The target was the Phage-Barnase-EndoU-ColicinE5/D-RelE like nuclease 3 domain-containing protein from Chloroflexota.

Target sequence: MEAKPRYYVNDLANLTEPHHVLLIGSICPEWVAGIADLTADNLELVLTQPRLQYIRSKADGRIRFLDLALQAVLDPDEVHRNRHPNNAIFYKRLGPRGYLKVVVWLQREKTDRQHSIGDFYPRDAVRVERARGAMLVWRKA

Starting minibinder: MTVEELVKMKGEGKDVKKYMKKLSKKEIKSYIKQLEKLLPKVTIKEKDYASKENNIEDIIDFLEKLL

A model of the two together, with the target as the first chain:
């Protein structure tokens, strides 16, 4: 059990200790209204050091999309629910054939008011488009 | 090889495409069916659940291209 309070760092190079977080920004409540009701005091979205380390460990090199993932959660093209509660799936178009999929955990633990990036990886546009009928909760006009 | 083993090998970064290319179309269809049943059983309690779901979906997509 980690006892240290979260400590905000100002760039990725300083995200080095398990209690460190990088503040990405605020989630727009309208984007996730179909998934969770966020309040004004529960909008912070972070990248935690343990999740960064986890993502870096992946053999497919998904870490190369990190900067795009940070942008995607602040300017998504569409947001989906999935079967897991409190998951918001942010999609950003990469080109004609693909999206970047960013998994966001909408955390609601009694001591945690921050949401966090859980994972990200590219996804074929066809799979994203096919999921819209069941999963789409918000899409940029 | 089981679909569970295939997913595990994919997650470890091992090359599973050579194995899958040797499968018959009957075997490919059977693997897709099994993988589609496995996907909803992935639980959010697993710390790597999103990556596991991704690996299952990638394998399904690759197998579908072989049909």
């Amino acid at each position: 059990m980690e006892a240290k309070p979260r400590y905000y760092v100002n760039d990725l190079a300083n995200l080095t200790e398990p209690h460190h977080v990088l503040l990405i920004g605020s989630i727009c409540p309208e984007w996730v209204a179909g998934i969770a009701d966020l309040t004004a005091d529960n909008l912070e979205l972070v990248l935690t050091q343990p999740r960064l380390q986890y993502i870096r460990s992946k053999a497919d090199g998904r870490i190369r999309f990190l900067d795009l993932a940070l942008q995607a959660v602040l300017d998504p093209d569409e947001v989906h629910r999935n079967r897991h509660p409190n998951n918001a799936i942010f999609y950003k178009r990469l080109g004609p054939r693909g999206y970047l999929k960013v998994v966001v955990w909408l955390q609601r633990e009694k001591t945690d008011r921050q949401h966090s990036i859980g994972d990200f990886y590219p996804r074929d546009a066809v799979r994203v488009e096919r999921a819209r009928g069941a999963m789409l909760v918000w899409r940029k006009a | 090889m089981t679909v569970e083993e295939l997913v595990k090998m994919k997650g470890e970064g091992k090359d599973v495409k050579k194995y899958m290319k040797k499968l018959s179309k009957k075997e490919i269809k059977s693997y897709i069916k099994q993988l589609e049943k496995l996907l909803p059983k992935v639980t959010i309690k697993e710390k790597d659940y999103a990556s596991k779901e991704n690996n299952i979906e990638d394998i399904i997509d690759f197998l579908e291209k072989l049909l």

Every structure and outcome here was computed, so judgments about binding are predictions that no experiment has checked.

## Trial 1

The first trial put methionine in place of both Leu39 and Asp61 of the binder, and the result was inferior to the start by the score. Leu39 had hydrogen-bonded to the target's Arg83 through its backbone, while Asp61 had formed a salt bridge with target Arg127. The variant could not be placed confidently on the target. Methionine keeps a backbone but offers no charge, so losing the acid seemed the likelier cause.

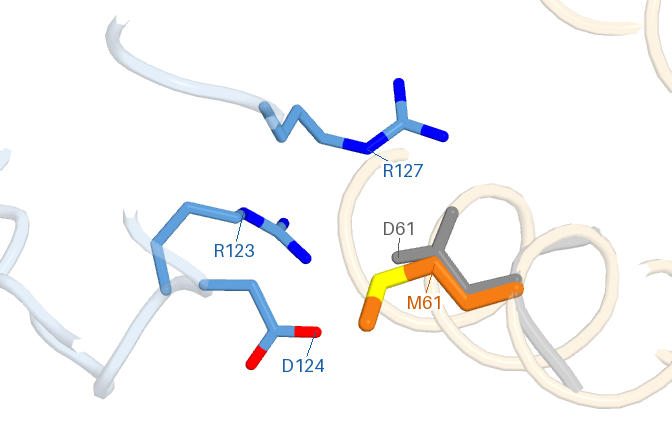
Methionine (orange) in place of Asp61 (gray), laid onto the earlier pose, with target Arg123, Asp124 and Arg127 in blue. Throughout, dashed lines are the polar contacts of just the one model drawn; the text goes by what most predictions agree on, which may be fewer bonds.

## Trial 2

Next came threonine in place of Leu39, arginine in place of Glu57 and valine in place of Ile60. By the score, this was inferior to the start. Glu57 had paired with the target's Arg123 and Arg127, and Ile60 had only grazed Arg127. No reliable binding arrangement emerged. An arginine facing two others would be expected to repel them, though the three swaps could not be separated.

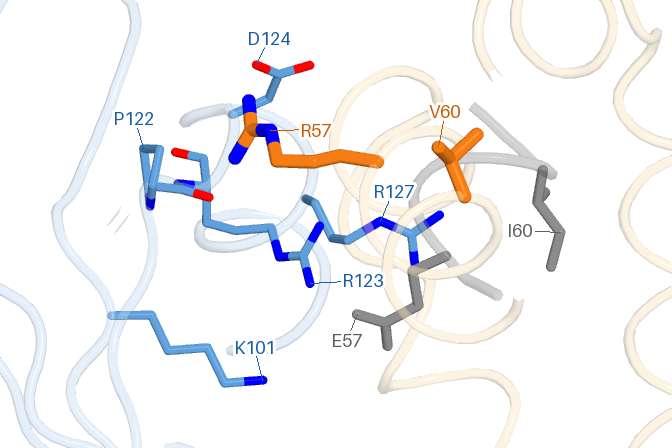
Arginine in place of Glu57 and valine in place of Ile60, overlaid on the earlier pose near target Lys101, Arg123 and Arg127.

## Trial 3

Serine in place of Gly13, with phenylalanine in place of Tyr49, proved inferior to the starting design. Gly13 had hardly met the target, but Tyr49 had rested against target His84 and Trp105 and hydrogen-bonded to Asn87 and Trp105. Phenylalanine keeps the ring and drops the hydroxyl, which may explain why the binder's placement became uncertain.

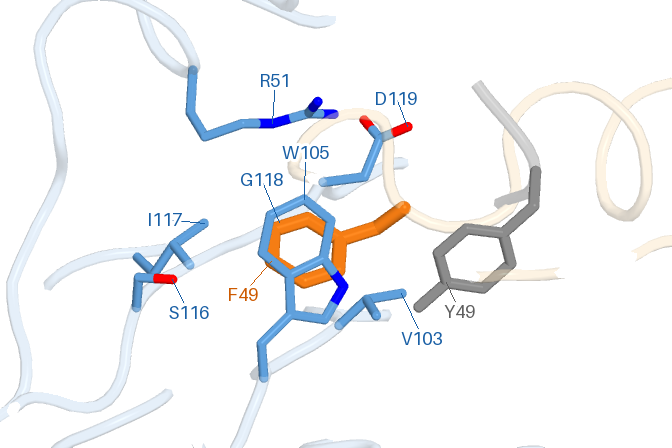
Phenylalanine in place of Tyr49, set on the earlier pose with target Val103, Trp105 and Asp119.

## Trial 4

This trial combined tyrosine in place of Pro40, phenylalanine in place of Tyr49 and tyrosine in place of Ser51. It scored as inferior, leaving the start as the best design so far. Pro40's backbone had bonded to target Arg83, and little Ser51 to target Tyr54, Arg62 and Asp119. A bulky ring at 51 might have crowded that polar cluster, but there was no trustworthy complex to confirm it.

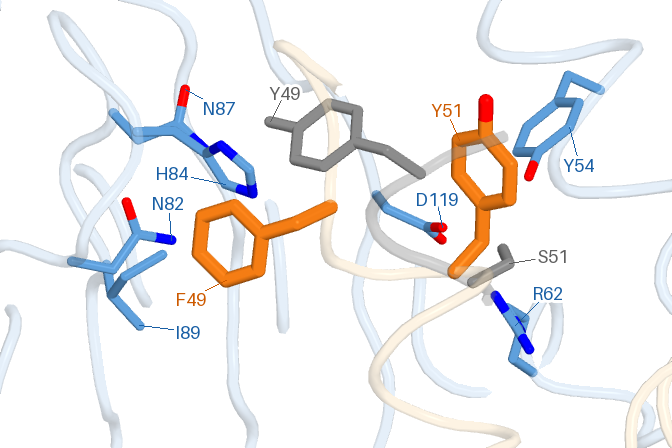
Phenylalanine in place of Tyr49 and tyrosine in place of Ser51, on the earlier pose with target Tyr54, Arg62, His84, Asn87 and Asp119.

## Trial 5

Proline in place of Lys47, with tyrosine in place of Phe62, was superior by the score, and both swaps were carried forward. Lys47, in a binder loop, had brushed the target's Arg51 and Tyr54, whereas proline settled against target Trp105. Position 62 made no lasting contact either way. Proline may have helped by stiffening the loop or removing a positive charge near Arg51, although neither swap was tested alone.

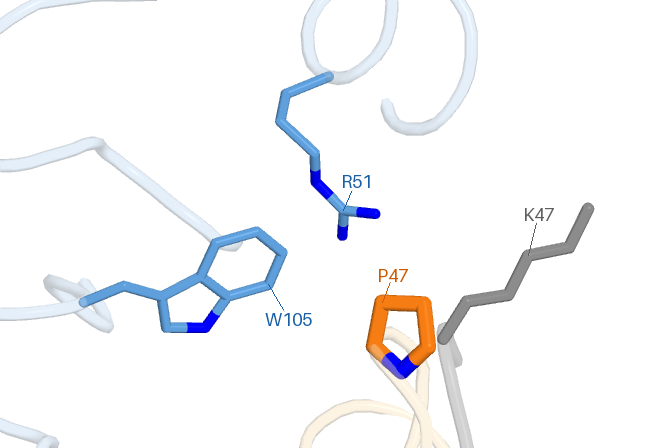
Proline in place of Lys47, with target Arg51 and Trp105.

## Trial 6

A single swap, serine in place of Val42, was far inferior to the best design so far. This loop valine had hydrogen-bonded to target Arg83 through its backbone, and the variant found no convincing fit. Serine could make the same bond, so the contacts did not explain the drop. Perhaps the branched valine had helped shape the loop.

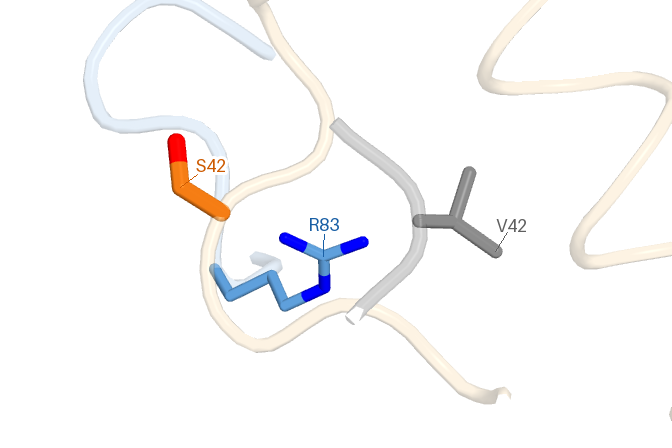
Serine in place of Val42, superimposed on the earlier pose beside target Arg83.

## Trial 7

With leucine in place of Ile44 and proline in place of Glu57, the design was far inferior by the score. Ile44 had leaned on the target's Arg83 and His84, and the new contacts could not be modelled with confidence. Proline removed the charge that had paired with target Arg123 and Arg127, and it tends to break helices, making it the stronger suspect within the binder's fourth helix.

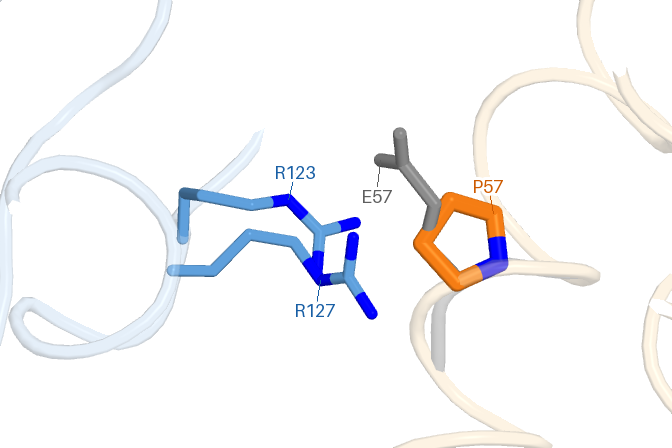
Proline in place of Glu57, laid onto the earlier pose with target Arg123 and Arg127.

## Trial 8

Isoleucine in place of Glu12 came with glutamine in place of Glu57, and the score rated the pair far inferior. Glu12, in the first helix, had only skimmed target Ala59. Glutamine nearly matches glutamate in shape but cannot form its salt bridges with the target's arginines. The binder's position became unreliable, suggesting that charge mattered at 57, though the swap at 12 may have contributed.

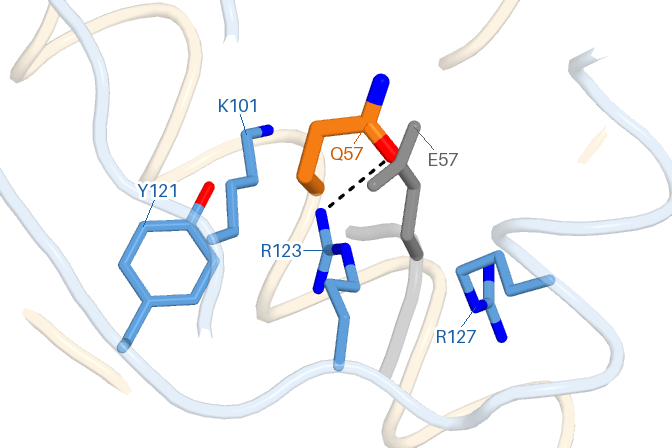
Glutamine in place of Glu57, with target Lys101, Tyr121, Arg123 and Arg127.

## Trial 9

Leucine in place of Pro47 and histidine in place of Tyr49 gave a far inferior design by the score. Pro47 had lain against target Trp105, while Tyr49 had touched target His84 and bonded to Asn87. No dependable complex was predicted. The loop may have loosened, or the shorter histidine may have failed to reach tyrosine's partners.

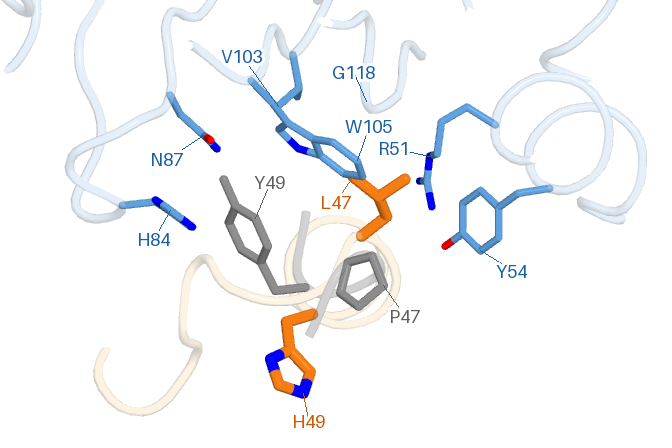
Leucine in place of Pro47 and histidine in place of Tyr49, on the earlier pose with target His84, Asn87 and Trp105.

## Trial 10

Then came aspartate in place of Glu57 and glutamine in place of Glu64, together far inferior to the best design so far. Both glutamates had formed salt bridges from the fourth helix, Glu57 with target Arg123 and Arg127, and Glu64 with target Arg130. The variant's placement was doubtful. Shortening one acid and neutralizing the other plausibly disrupted this row of charge pairs.

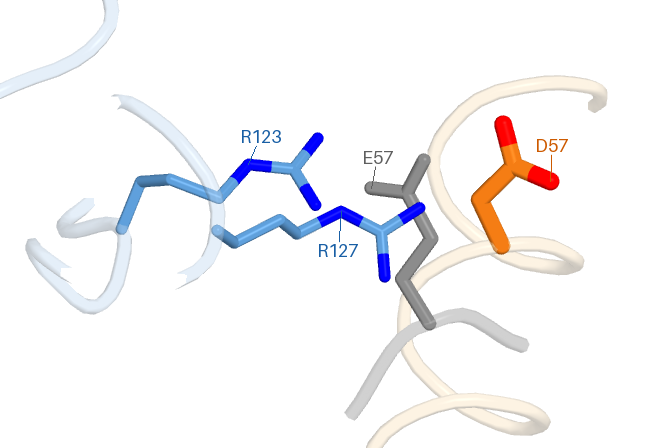
Aspartate in place of Glu57, with target Arg123 and Arg127.

## Trial 11

Three swaps arrived together: tryptophan in place of Thr43, glutamate in place of Asn54 and aspartate in place of Ile60. By the score, they were far inferior. Asn54 had sat against target Tyr121 and hydrogen-bonded to Arg123, while the other two residues had made only glancing contacts. With no credible binding arrangement, the cause stayed open, but adding acids near arginines was evidently no guarantee.

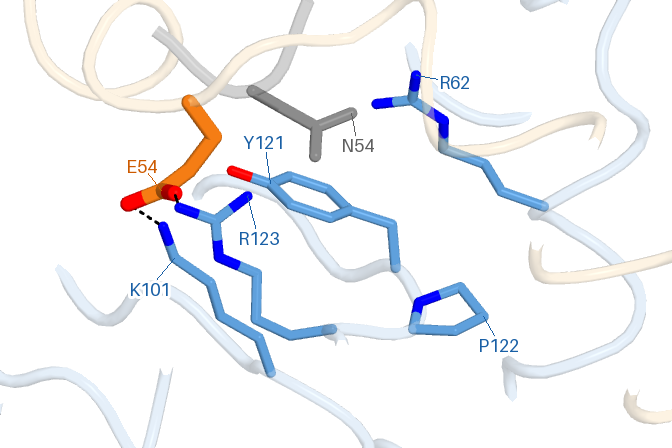
Glutamate in place of Asn54, with target Arg62, Lys101, Tyr121 and Arg123.

## Trial 12

Leucine in place of Ile44, now alone, was superior by the score and was kept. Like isoleucine, it nestled against the target's Arg83 and His84, and binder Tyr49 regained a hydrogen bond to target Trp105. The different branching may have let the loop settle better. This also pointed to the proline as the trouble in trial 7.

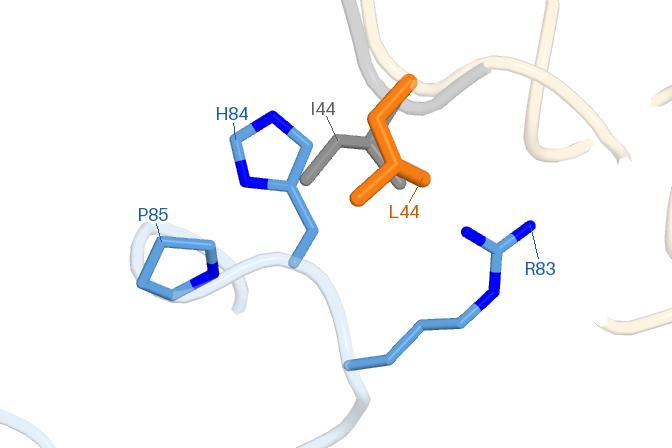
Leucine in place of Ile44, with target Arg83, His84 and Pro85.

## Trial 13

Leucine in place of Ala50 was inferior to the best design so far. From the fourth helix, the larger side chain reached target Val103, Trp105, Gly118 and Asp119, and binder Glu57 gained a salt bridge with target Lys101. However, position 50 lost its backbone hydrogen bond to target Tyr121, and binder Pro47 came away from Trp105. Those losses may have outweighed the added packing.

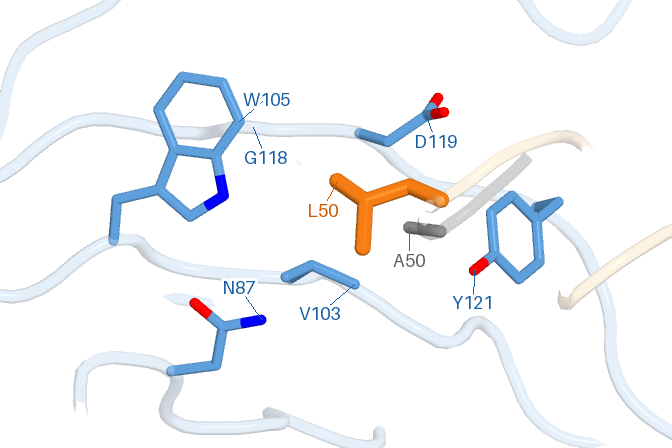
Leucine in place of Ala50, with target Val103, Trp105, Gly118, Asp119 and Tyr121.

## Trial 14

Leucine in place of Ala50 returned alongside phenylalanine in place of Tyr19 and aspartate in place of Glu46. Superior by the score, this became the best design so far. Leu50 lay against target Val103, Trp105 and Asp119, this time keeping the backbone bond to Tyr121. Binder Asp48 gained a hydrogen bond to target Tyr54 and a salt bridge with Lys58, and binder Glu57 reached target Lys101. In exchange, the binder's Pro47 and Ser51 let go of target Trp105 and Asp119, respectively.

Positions 19 and 46 had no stable target contact before or after. Since leucine alone had been inferior, one or both of these swaps probably helped indirectly, perhaps by letting the binder accommodate it.

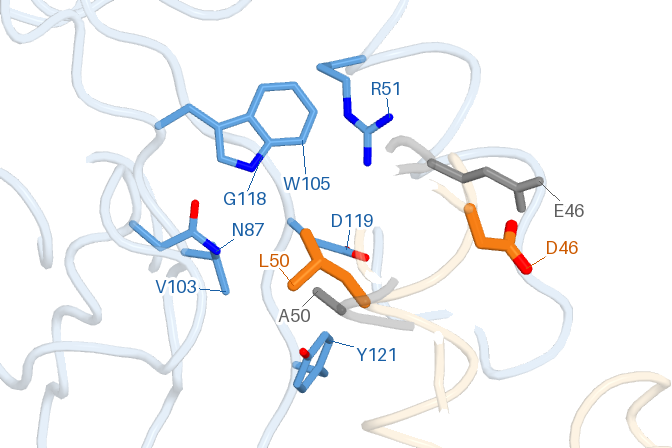
Leucine in place of Ala50 and aspartate in place of Glu46, with target Arg51, Val103, Trp105 and Tyr121.

## Trial 15

Glutamate in place of Lys17, with isoleucine in place of Leu44, scored as superior, and both were kept. The restored isoleucine touched target His84 but no longer packed against Arg83, which instead regained hydrogen bonds to the backbones of binder Leu39 and Pro40. Position 17, in the second helix, had no steady partner, though a more negative binder might suit this arginine-rich site. Because leucine had been favored earlier, isoleucine could not simply take the credit.

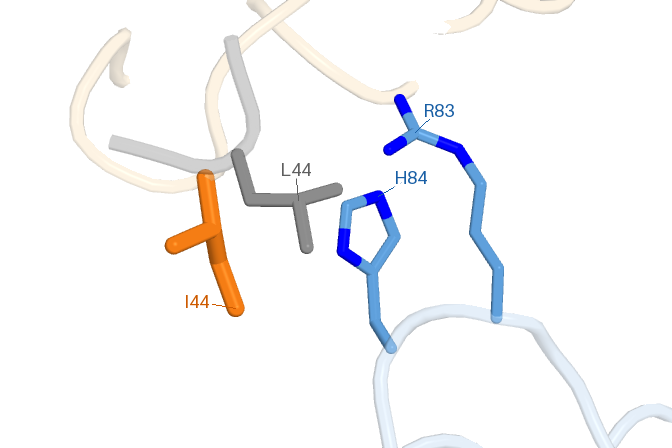
Isoleucine in place of Leu44, with target Arg83 and His84.

## Trial 16

Glutamine in place of Asn54 was far inferior by the score. It still rested on target Tyr121, but its hydrogen bond moved from target Arg123 to Arg62. Binder Ser51, in turn, gave up Arg62 for target Lys58. One extra methylene apparently rearranged a polar network that suited the shorter amide.

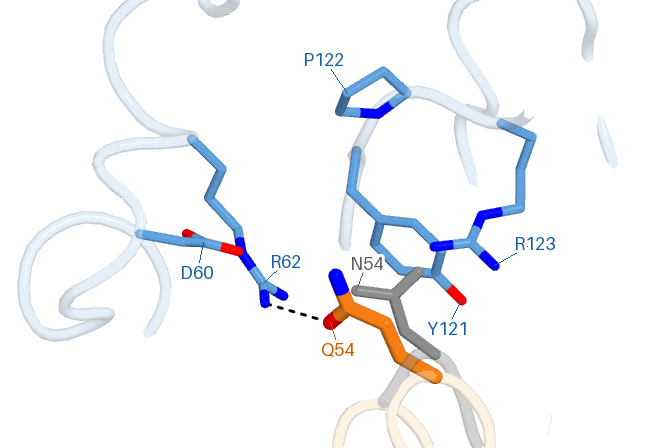
Glutamine in place of Asn54, with target Arg62, Tyr121 and Arg123.

## What the target asked of a binder

The best design overall came from trial 15. It was far superior to the start by the score, with a confidently predicted interface, and its new residues were Glu17, Phe19, Asp46, Pro47, Leu50 and Tyr62.

Final design: MTVEELVKMKGEGKDVEKFMKKLSKKEIKSYIKQLEKLLPKVTIKDPDYLSKENNIEDIIDYLEKLL

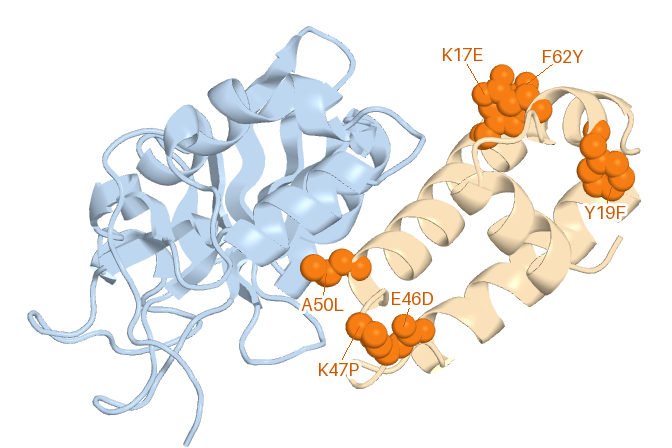
The whole final complex, with the target pale blue, the binder pale orange and side chains that differ from the start as orange spheres.

The predictions favored an acidic face on the binder's fourth helix, with Glu57, Asp58, Asp61 and Glu64 meeting the target's Lys101, Arg123, Arg127 and Arg130. Nearby, they favored tyrosine's ring and hydroxyl at 49, a small polar serine at 51 and the short amide of asparagine at 54. Leucine at 50 suited the patch around target Val103 and Trp105 in designs that kept its backbone bond to Tyr121.

In the binder's loop, the preference was for valine at 42, isoleucine or leucine at 44 and probably proline at 47, with Asp48 facing target Lys58. Binder Glu53 and the backbone at 39, 40 and 42 held target Arg83. The predictions argued against serine at 42 and lengthening Asn54. Less certainly, since these swaps came in combinations, they argued against replacing Tyr49, enlarging Ser51, neutralizing the helix's acids, or changing the length or charge of Glu57.